The target is an MmcQ/YjbR family DNA-binding protein from Actinomycetes, or possibly one domain of it. The site centres on its N-terminal helix and the loop that follows, flanked by helices from later in the chain.

Target sequence: MNRARAIALGLPEATEADHHGIASFRVRGKIFATVPDDRHLRIMLDENGIRSVTAEFPSVCHEYYWGEKLACVVVAIEAASTGLLRELLEDAYRRKAPVSLARQINIAEHEH

The binder is a nanobody, numbered sequentially along its chain rather than by an antibody scheme.

Starting design: EVQLVESGGGLVQAGGSLRLSCVASGITIGRGWYAWYRQPPGNERDWVATISPFNTRYADSVKGRFTVSRDNAKNTLYLQMNSLEPEDTATYYCWDLRRDIWGQGTLVTVSS

Predicted structure:
Amino acid sequence: MNRARAIALGLPEATEADHHGIASFRVRGKIFATVPDDRHLRIMLDENGIRSVTAEFPSVCHEYYWGEKLACVVVAIEAASTGLLRELLEDAYRRKAPVSLARQINIAEHEH
Amino acid sequence: EVQLVESGGGLVQAGGSLRLSCVASGITIGRGWYAWYRQPPGNERDWVATISPFNTRYADSVKGRFTVSRDNAKNTLYLQMNSLEPEDTATYYCWDLRRDIWGQGTLVTVSS
Repeated sequence: MNRARAIALGLPEATEADHHGIASFRVRGKIFATVPDDRHLRIMLDENGIRSVTAEFPSVCHEYYWGEKLACVVVAIEAASTGLLRELLEDAYRRKAPVSLARQINIAEHEH
Repeated sequence: EVQLVESGGGLVQAGGSLRLSCVASGITIGRGWYAWYRQPPGNERDWVATISPFNTRYADSVKGRFTVSRDNAKNTLYLQMNSLEPEDTATYYCWDLRRDIWGQGTLVTVSS
């Protein structure tokens, strides 16, 4: 079951497109997550975010490096709660989206 | 207690149409975040459509044939399915993404 697609594509102006043979989730052309296989999600957080979530949930996710660069967090989808998936995808989206779109998410969360 | 109940499934000929309902109790659907999934016999649940506070999105396999909507007066989420194909045969589930609550499902069988 791929909950990530429902979460990611529900965000404002999010799209799904191919990225070198794997699915990517984008906002205004910028990738905020990729799906390398049906069990894993690569989420584009900053270094502090990556280190924080991997420290808190070491059995669910791990750091992923491109050479020496800490590039993203890899999340085992079936091991992650829906709440965690949502938080991480929203955080990654906010980092890539223009402020105007990021504000829409903040307003909707406040209303609930 | 919060519950989602799907209905409207049944047997339909290929090329036909069917409208599924998902009635919420214990909560107001409002501008909440919901998805339709389906589970073909012997397979995993697959994402079909999402309706969020921001947009409505569809899997490529159903795009142009299926439409998700909500009627807040009836506290009901709908999935309108047109041009049905045998490959659409599945149990259809609605999902409240933020509360992580699933309905029990409604079976759709599309005969050739």

All structures and outcomes here are computed predictions, with no experimental check. Each candidate makes one change to the running best and is compared with it.

## Candidate 1: R57S

Problem: What does R57S, in the binder's CDR2, do to the starting design?

Solution: Predicted affinity rises sharply. Arg57 lay against target Leu9 and hydrogen-bonded to the backbone of target Ala14. Ser57 still touches Leu9 but bonds to that residue's backbone instead, while binder Thr50 and Trp95 gain contact with target Ala6. A short polar side chain may let the surfaces sit closer. R57S is carried forward in the running best.

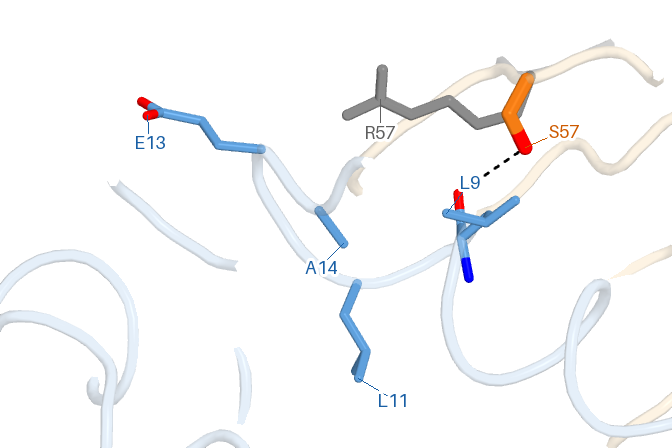
R57S near target Leu9, Leu11, Glu13 and Ala14, with the old side chain gray, the new one orange and target residues blue. These views use one predicted model apiece and draw its polar contacts as dashes; the text follows the consensus of the predictions, so the two can differ.

## Candidate 2: F54K

Problem: How does the CDR2 change F54K fare?

Solution: It ranks far lower, and the complex cannot be modelled reliably. Binder Phe54 rests on target Leu11, Pro12, Gln104, Ile105 and Ala108. A flexible, charged lysine is probably a poor substitute for a flat ring on this mostly nonpolar patch.

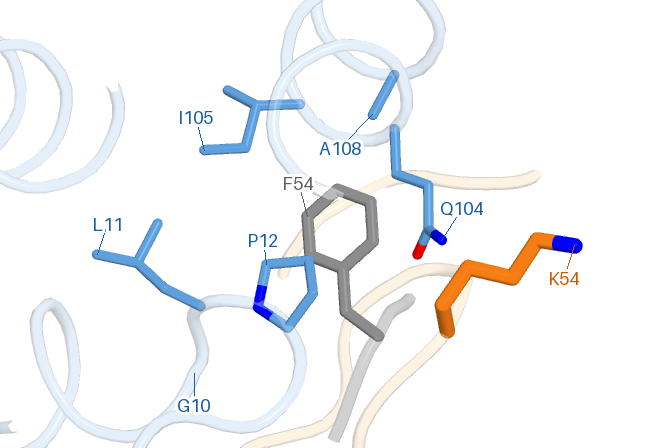
F54K with target Gly10, Leu11, Pro12, Gln104, Ile105 and Ala108.

## Candidate 3: W33Q

Problem: What follows from W33Q in CDR1?

Solution: The calculation strongly disfavors it and finds no dependable binding arrangement. Binder Trp33 covers target Ile7, Gly10 and Leu11 and hydrogen-bonds to the backbone of target Ala6. Glutamine can also donate a hydrogen bond, but presumably cannot replace the ring's broad surface.

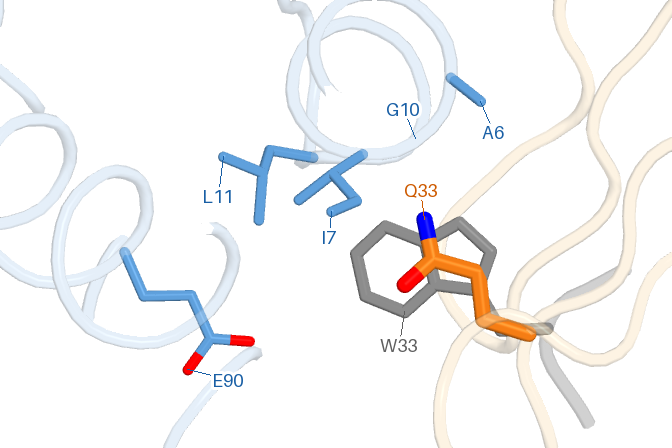
W33Q with target Ala6, Ile7, Gly10, Leu11 and Glu90.

## Candidate 4: L97Q

Problem: Where does L97Q, in CDR3, rank?

Solution: It ranks lower. Binder Leu97 touches target Ala6, Ile7 and Arg86. Gln97 keeps Ile7 and bonds to Arg86 through its own backbone, but leaves Ala6, and binder Trp33 loses Ile7. Binder Arg98 gains a salt bridge with target Glu90, which apparently does not repay the lost nonpolar contact.

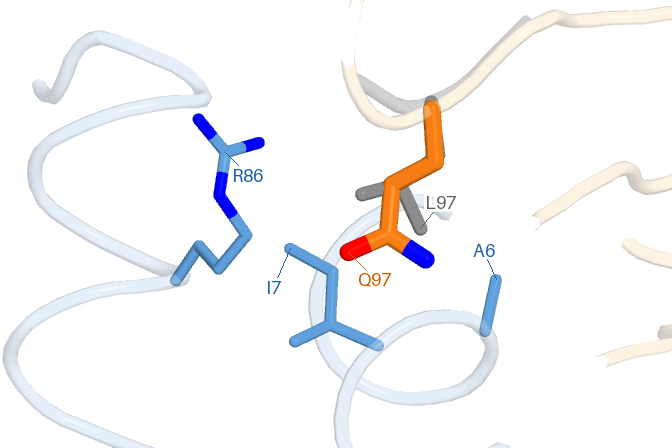
L97Q with target Ala6, Ile7 and Arg86.

## Candidate 5: N55D

Problem: What is the effect of N55D in CDR2?

Solution: Predicted affinity falls steeply, and the binder's placement becomes uncertain. Binder Asn55 sits against target Gly10 and hydrogen-bonds to the backbone of target Leu9 and Leu11. Aspartate has nearly the same shape but cannot donate hydrogen bonds, so it likely sets a negative charge against backbone carbonyl oxygens.

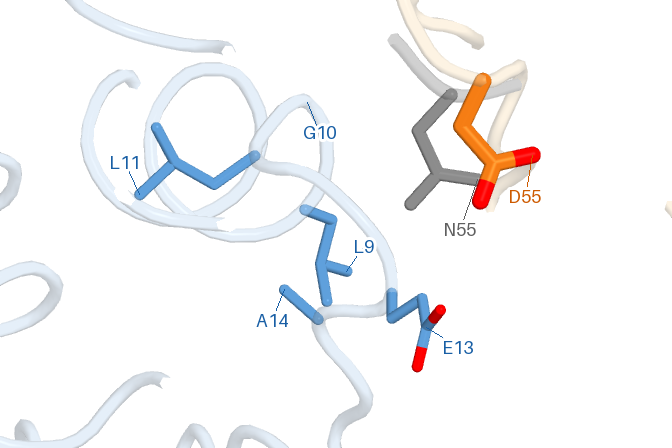
N55D with target Leu9, Gly10, Leu11, Glu13 and Ala14.

## Candidate 6: F54S

Problem: How does serine compare at CDR2 position 54, in F54S?

Solution: It underperforms by a wide margin in silico, yielding no trustworthy complex. Serine is too short to span target Pro12, Gln104 and Ala108 as binder Phe54 does. Since it is uncharged, the problem it shares with lysine is probably loss of the large nonpolar ring.

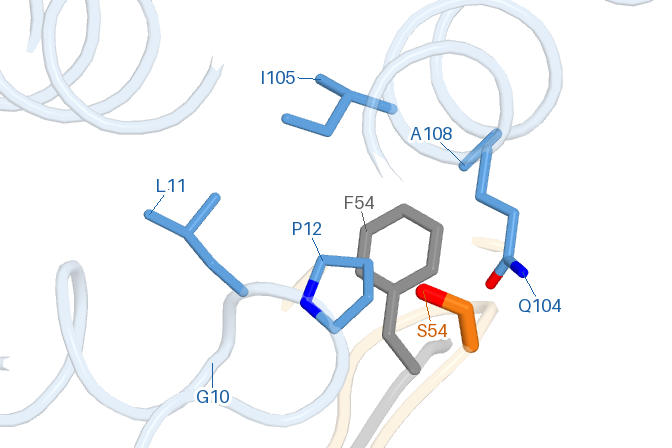
F54S with target Gly10, Leu11, Pro12, Gln104, Ile105 and Ala108.

## Candidate 7: D100E

Problem: What does the CDR3 change D100E do?

Solution: Predicted affinity falls. Binder Glu100 touches and hydrogen-bonds to target Thr82, just as Asp100 does, while binder Arg45 loses contact with target Met1. The longer side chain may fit less comfortably, but the contacts do not clearly explain the drop.

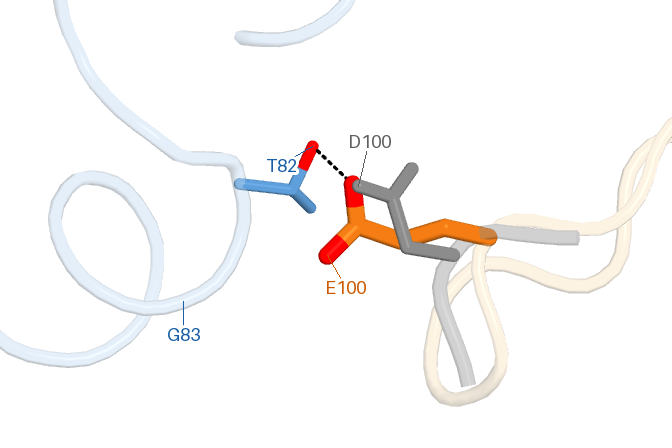
D100E with target Thr82 and Gly83.

## Candidate 8: T56I

Problem: How does the calculation judge T56I in CDR2?

Solution: The ranking is about the same. Neither Thr56 nor Ile56 touches the target consistently, so the added nonpolar surface has no partner. Binder Arg98 is no longer close to the like charge of target Arg86, without evident benefit. The running best keeps Thr56.

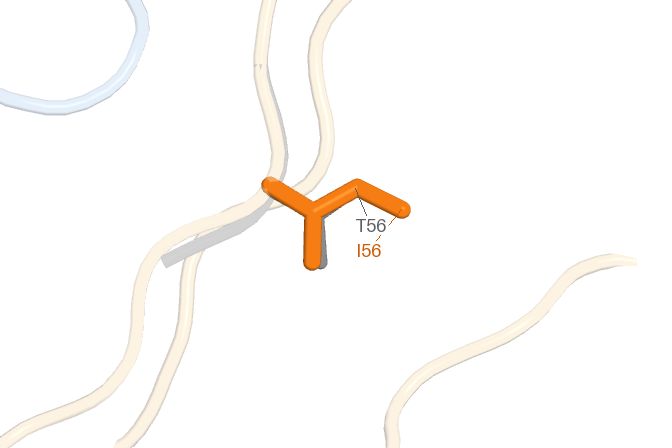
T56I, with no target residue close enough to be drawn.

## Candidate 9: S57L

Problem: What happens with S57L in CDR2?

Solution: It is heavily disfavored by the calculation, with no convincing docked structure. Leucine lacks the hydroxyl that binder Ser57 offers to the backbone of target Leu9. The original arginine did give a modelled interface, so size alone is an unlikely cause; branched bulk with no hydrogen-bonding group may be the difficulty.

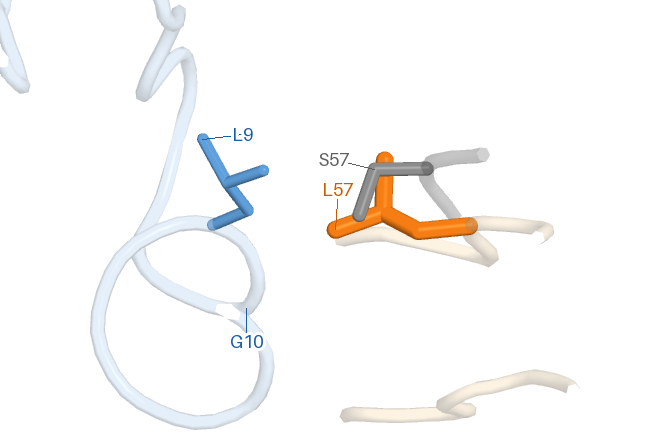
S57L with target Leu9 and Gly10.

## Candidate 10: W33R

Problem: How does arginine perform at CDR1 position 33, in W33R?

Solution: It ranks much lower, and the model cannot place the binder with confidence. Arginine is long and donates hydrogen bonds, but it would bring a charge to target Ile7, Gly10 and Leu11. That nonpolar stretch seems better matched by the ring of binder Trp33.

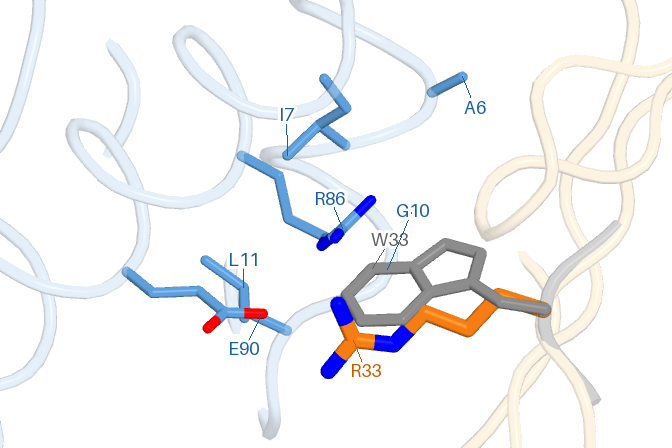
W33R, laid onto the earlier design's pose, with target Ala6, Ile7, Gly10, Leu11, Arg86 and Glu90.

## Candidate 11: L97I

Problem: What comes of L97I in CDR3?

Solution: Predicted affinity is essentially unchanged. Binder Ile97 meets target Ala6, Ile7 and Arg86 as leucine does, suggesting that either aliphatic shape fits. Elsewhere, binder Glu44 gains a hydrogen bond to the backbone of target Met1, and binder Phe54 loses target Leu11. Leu97 stays in the running best.

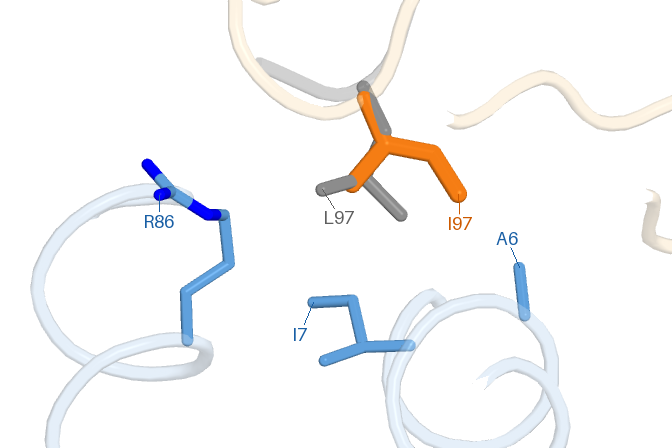
L97I with target Ala6, Ile7 and Arg86.

## Candidate 12: L97F

Problem: And what of L97F at the same position?

Solution: This candidate underperforms greatly in silico and has no reliable binding geometry. Phenylalanine is nonpolar too, but its rigid ring may not fit the space that binder Leu97 fills between target Ala6, Ile7 and Arg86.

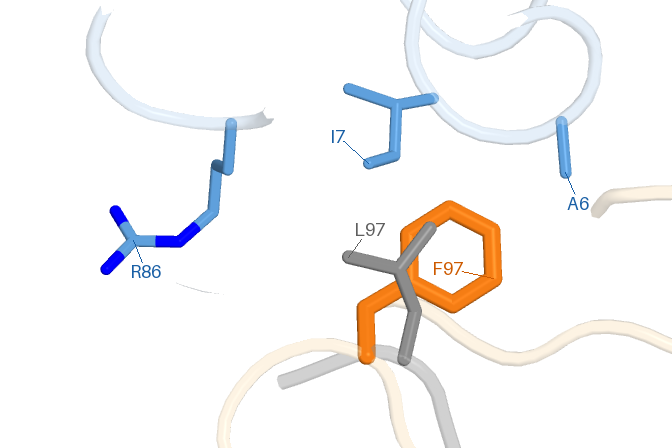
L97F with target Ala6, Ile7 and Arg86.

## Candidate 13: R98L

Problem: How does R98L, in CDR3, compare with the running best?

Solution: It is disfavored by the calculation. Binder Arg98 lies near the like charge of target Arg86, but also touches and hydrogen-bonds to target His112. Leu98 removes the repulsion and rests on Arg86, yet gives up His112, and binder Phe54 loses target Leu11. Those losses appear to outweigh the relief.

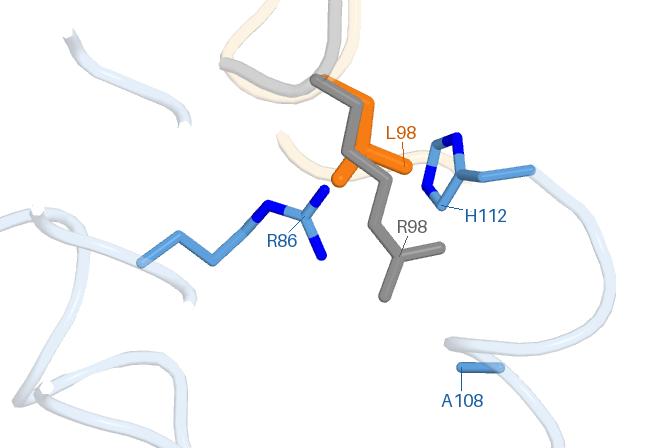
R98L with target Arg86, Ala108 and His112.

## Candidate 14: I29V

Problem: What does I29V do in CDR1?

Solution: The ranking hardly moves. Binder position 29 makes no lasting contact with the target as either isoleucine or valine, which probably explains the indifference. The running best keeps Ile29.

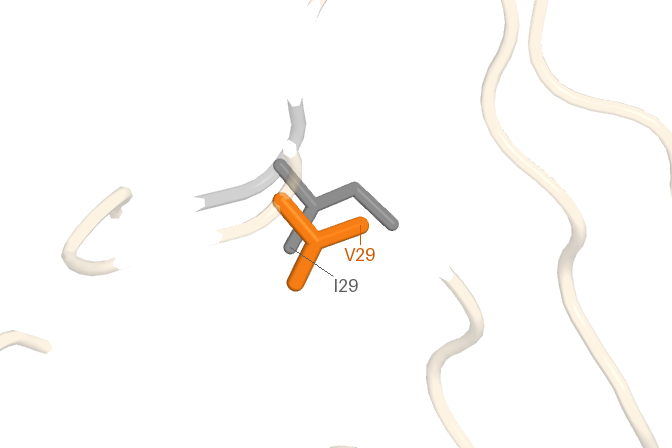
I29V, with no target residue near enough to be drawn.

## Candidate 15: W95G

Problem: Where does the CDR3 change W95G leave the design?

Solution: Predicted affinity falls a long way, and no credible complex emerges. Binder Trp95 spans target Arg3, Ala6 and Thr82, contacting both the first helix and a later one. Glycine removes that entire side chain and may also loosen the base of CDR3.

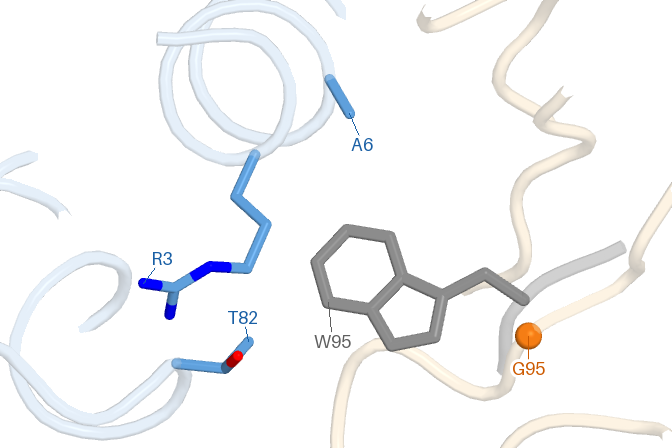
W95G with target Arg3, Ala6 and Thr82.

## Candidate 16: N55M

Problem: How does methionine fare at CDR2 position 55, in N55M?

Solution: It underperforms in silico. Binder Met55 touches target Gly10, Pro12 and Glu13, but lacks the hydrogen bonds Asn55 makes to the backbone of target Leu9 and Leu11. It costs less than aspartate, perhaps because it adds contact without adding charge. Both results point to a preference for a neutral hydrogen-bond donor.

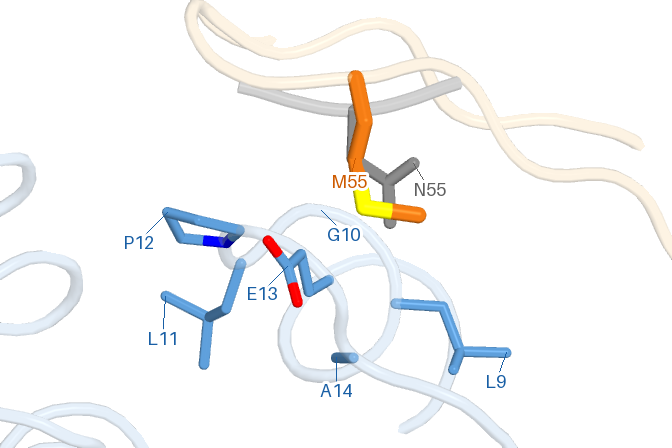
N55M with target Leu9, Gly10, Leu11, Pro12, Glu13 and Ala14.

## Candidate 17: L97E

Problem: What is the result of L97E in CDR3?

Solution: It ranks far lower. Binder Glu97 keeps target Ile7 and forms a salt bridge with target Arg86, while binder Arg98 forms another with target Glu90. However, Glu97 leaves target Ala6, and binder Trp33 loses Ile7, as happened with glutamine. The larger drop suggests that stripping water from a charge here costs more than the salt bridges return.

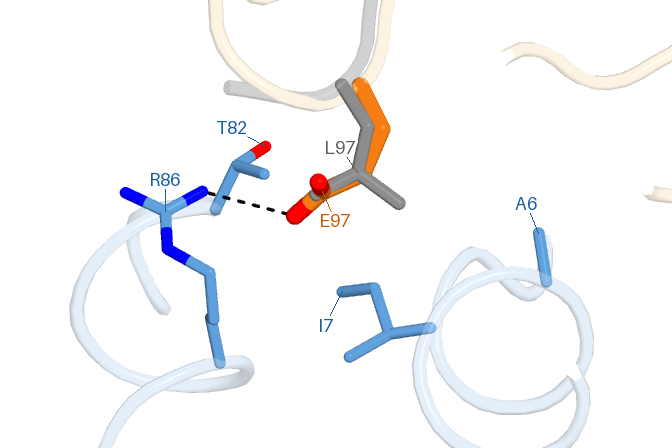
L97E with target Ala6, Ile7, Thr82 and Arg86.

## Candidate 18: W33I

Problem: What happens when CDR1 carries W33I?

Solution: The calculation strongly disfavors it, and the binding mode is left unresolved. Isoleucine is nonpolar, but has neither the reach of binder Trp33 across target Ile7, Gly10 and Leu11 nor its donor for the Ala6 backbone. Together with glutamine and arginine, this suggests the large aromatic ring itself matters.

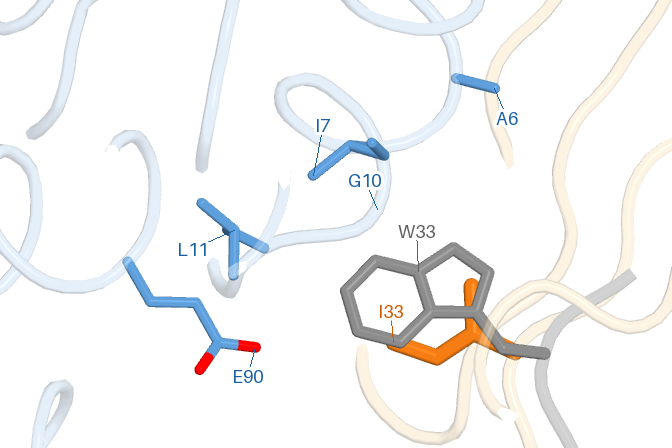
W33I with target Ala6, Ile7, Gly10, Leu11 and Glu90.

## Candidate 19: P53E

Problem: How does P53E, in CDR2, rank?

Solution: It ranks higher. Binder Pro53 had no persistent target contact, Glu53 only grazes target Ala108, and neighbouring binder Phe54 loses target Leu11. These contacts do not explain the gain, though removing proline might let the loop adjust. P53E joins the running best.

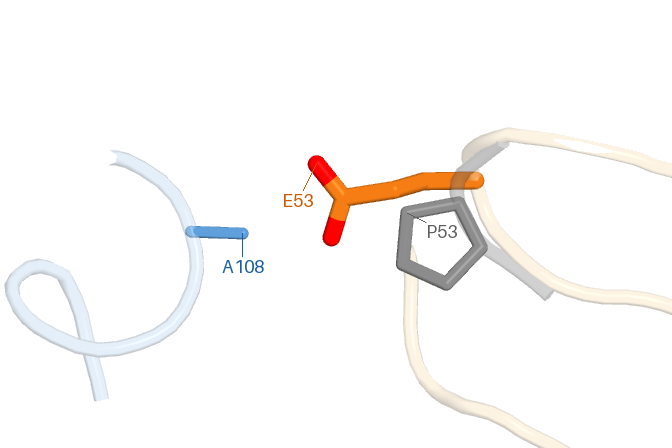
P53E with target Ala108.

The best design overall carries R57S and P53E. It ranks far higher than the start, and its interface is predicted with confidence.

Final design: EVQLVESGGGLVQAGGSLRLSCVASGITIGRGWYAWYRQPPGNERDWVATISEFNTSYADSVKGRFTVSRDNAKNTLYLQMNSLEPEDTATYYCWDLRRDIWGQGTLVTVSS

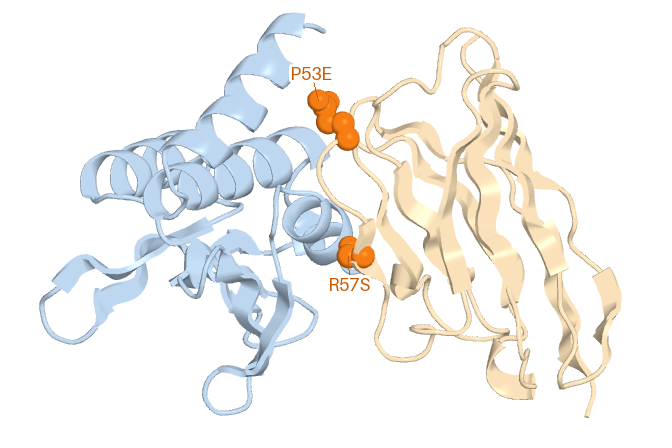
The whole final complex, with the target pale blue, the binder pale orange and the side chains that differ from the start as orange spheres.

## What this target wants from a binder

The predictions favor broad aromatic coverage of the target's first helix and loop: binder Trp33 over target Ile7, Gly10 and Leu11, Trp95 over Arg3, Ala6 and Thr82, and Phe54 over Pro12, Gln104 and Ala108. Binder position 97 is best as leucine or isoleucine, against target Ala6 and Ile7. Framework Tyr37 and Trp47 also line the target's N-terminal stretch, though neither was varied.

Along the target backbone from Leu9 to Ala14, the predictions favor compact, neutral hydrogen-bonding groups, namely binder Asn55 and Ser57. They also prefer Asp100 to glutamate, Arg98 to leucine and, for unclear reasons, Glu53 to proline. Binder positions 29 and 56 tolerate the changes tried.

The calculation disfavors replacing the aromatics at binder positions 33, 54 and 95, putting leucine or arginine at 57, and putting aspartate or methionine at 55. It also argues against an aromatic, polar or charged residue at 97, even one that gains a salt bridge.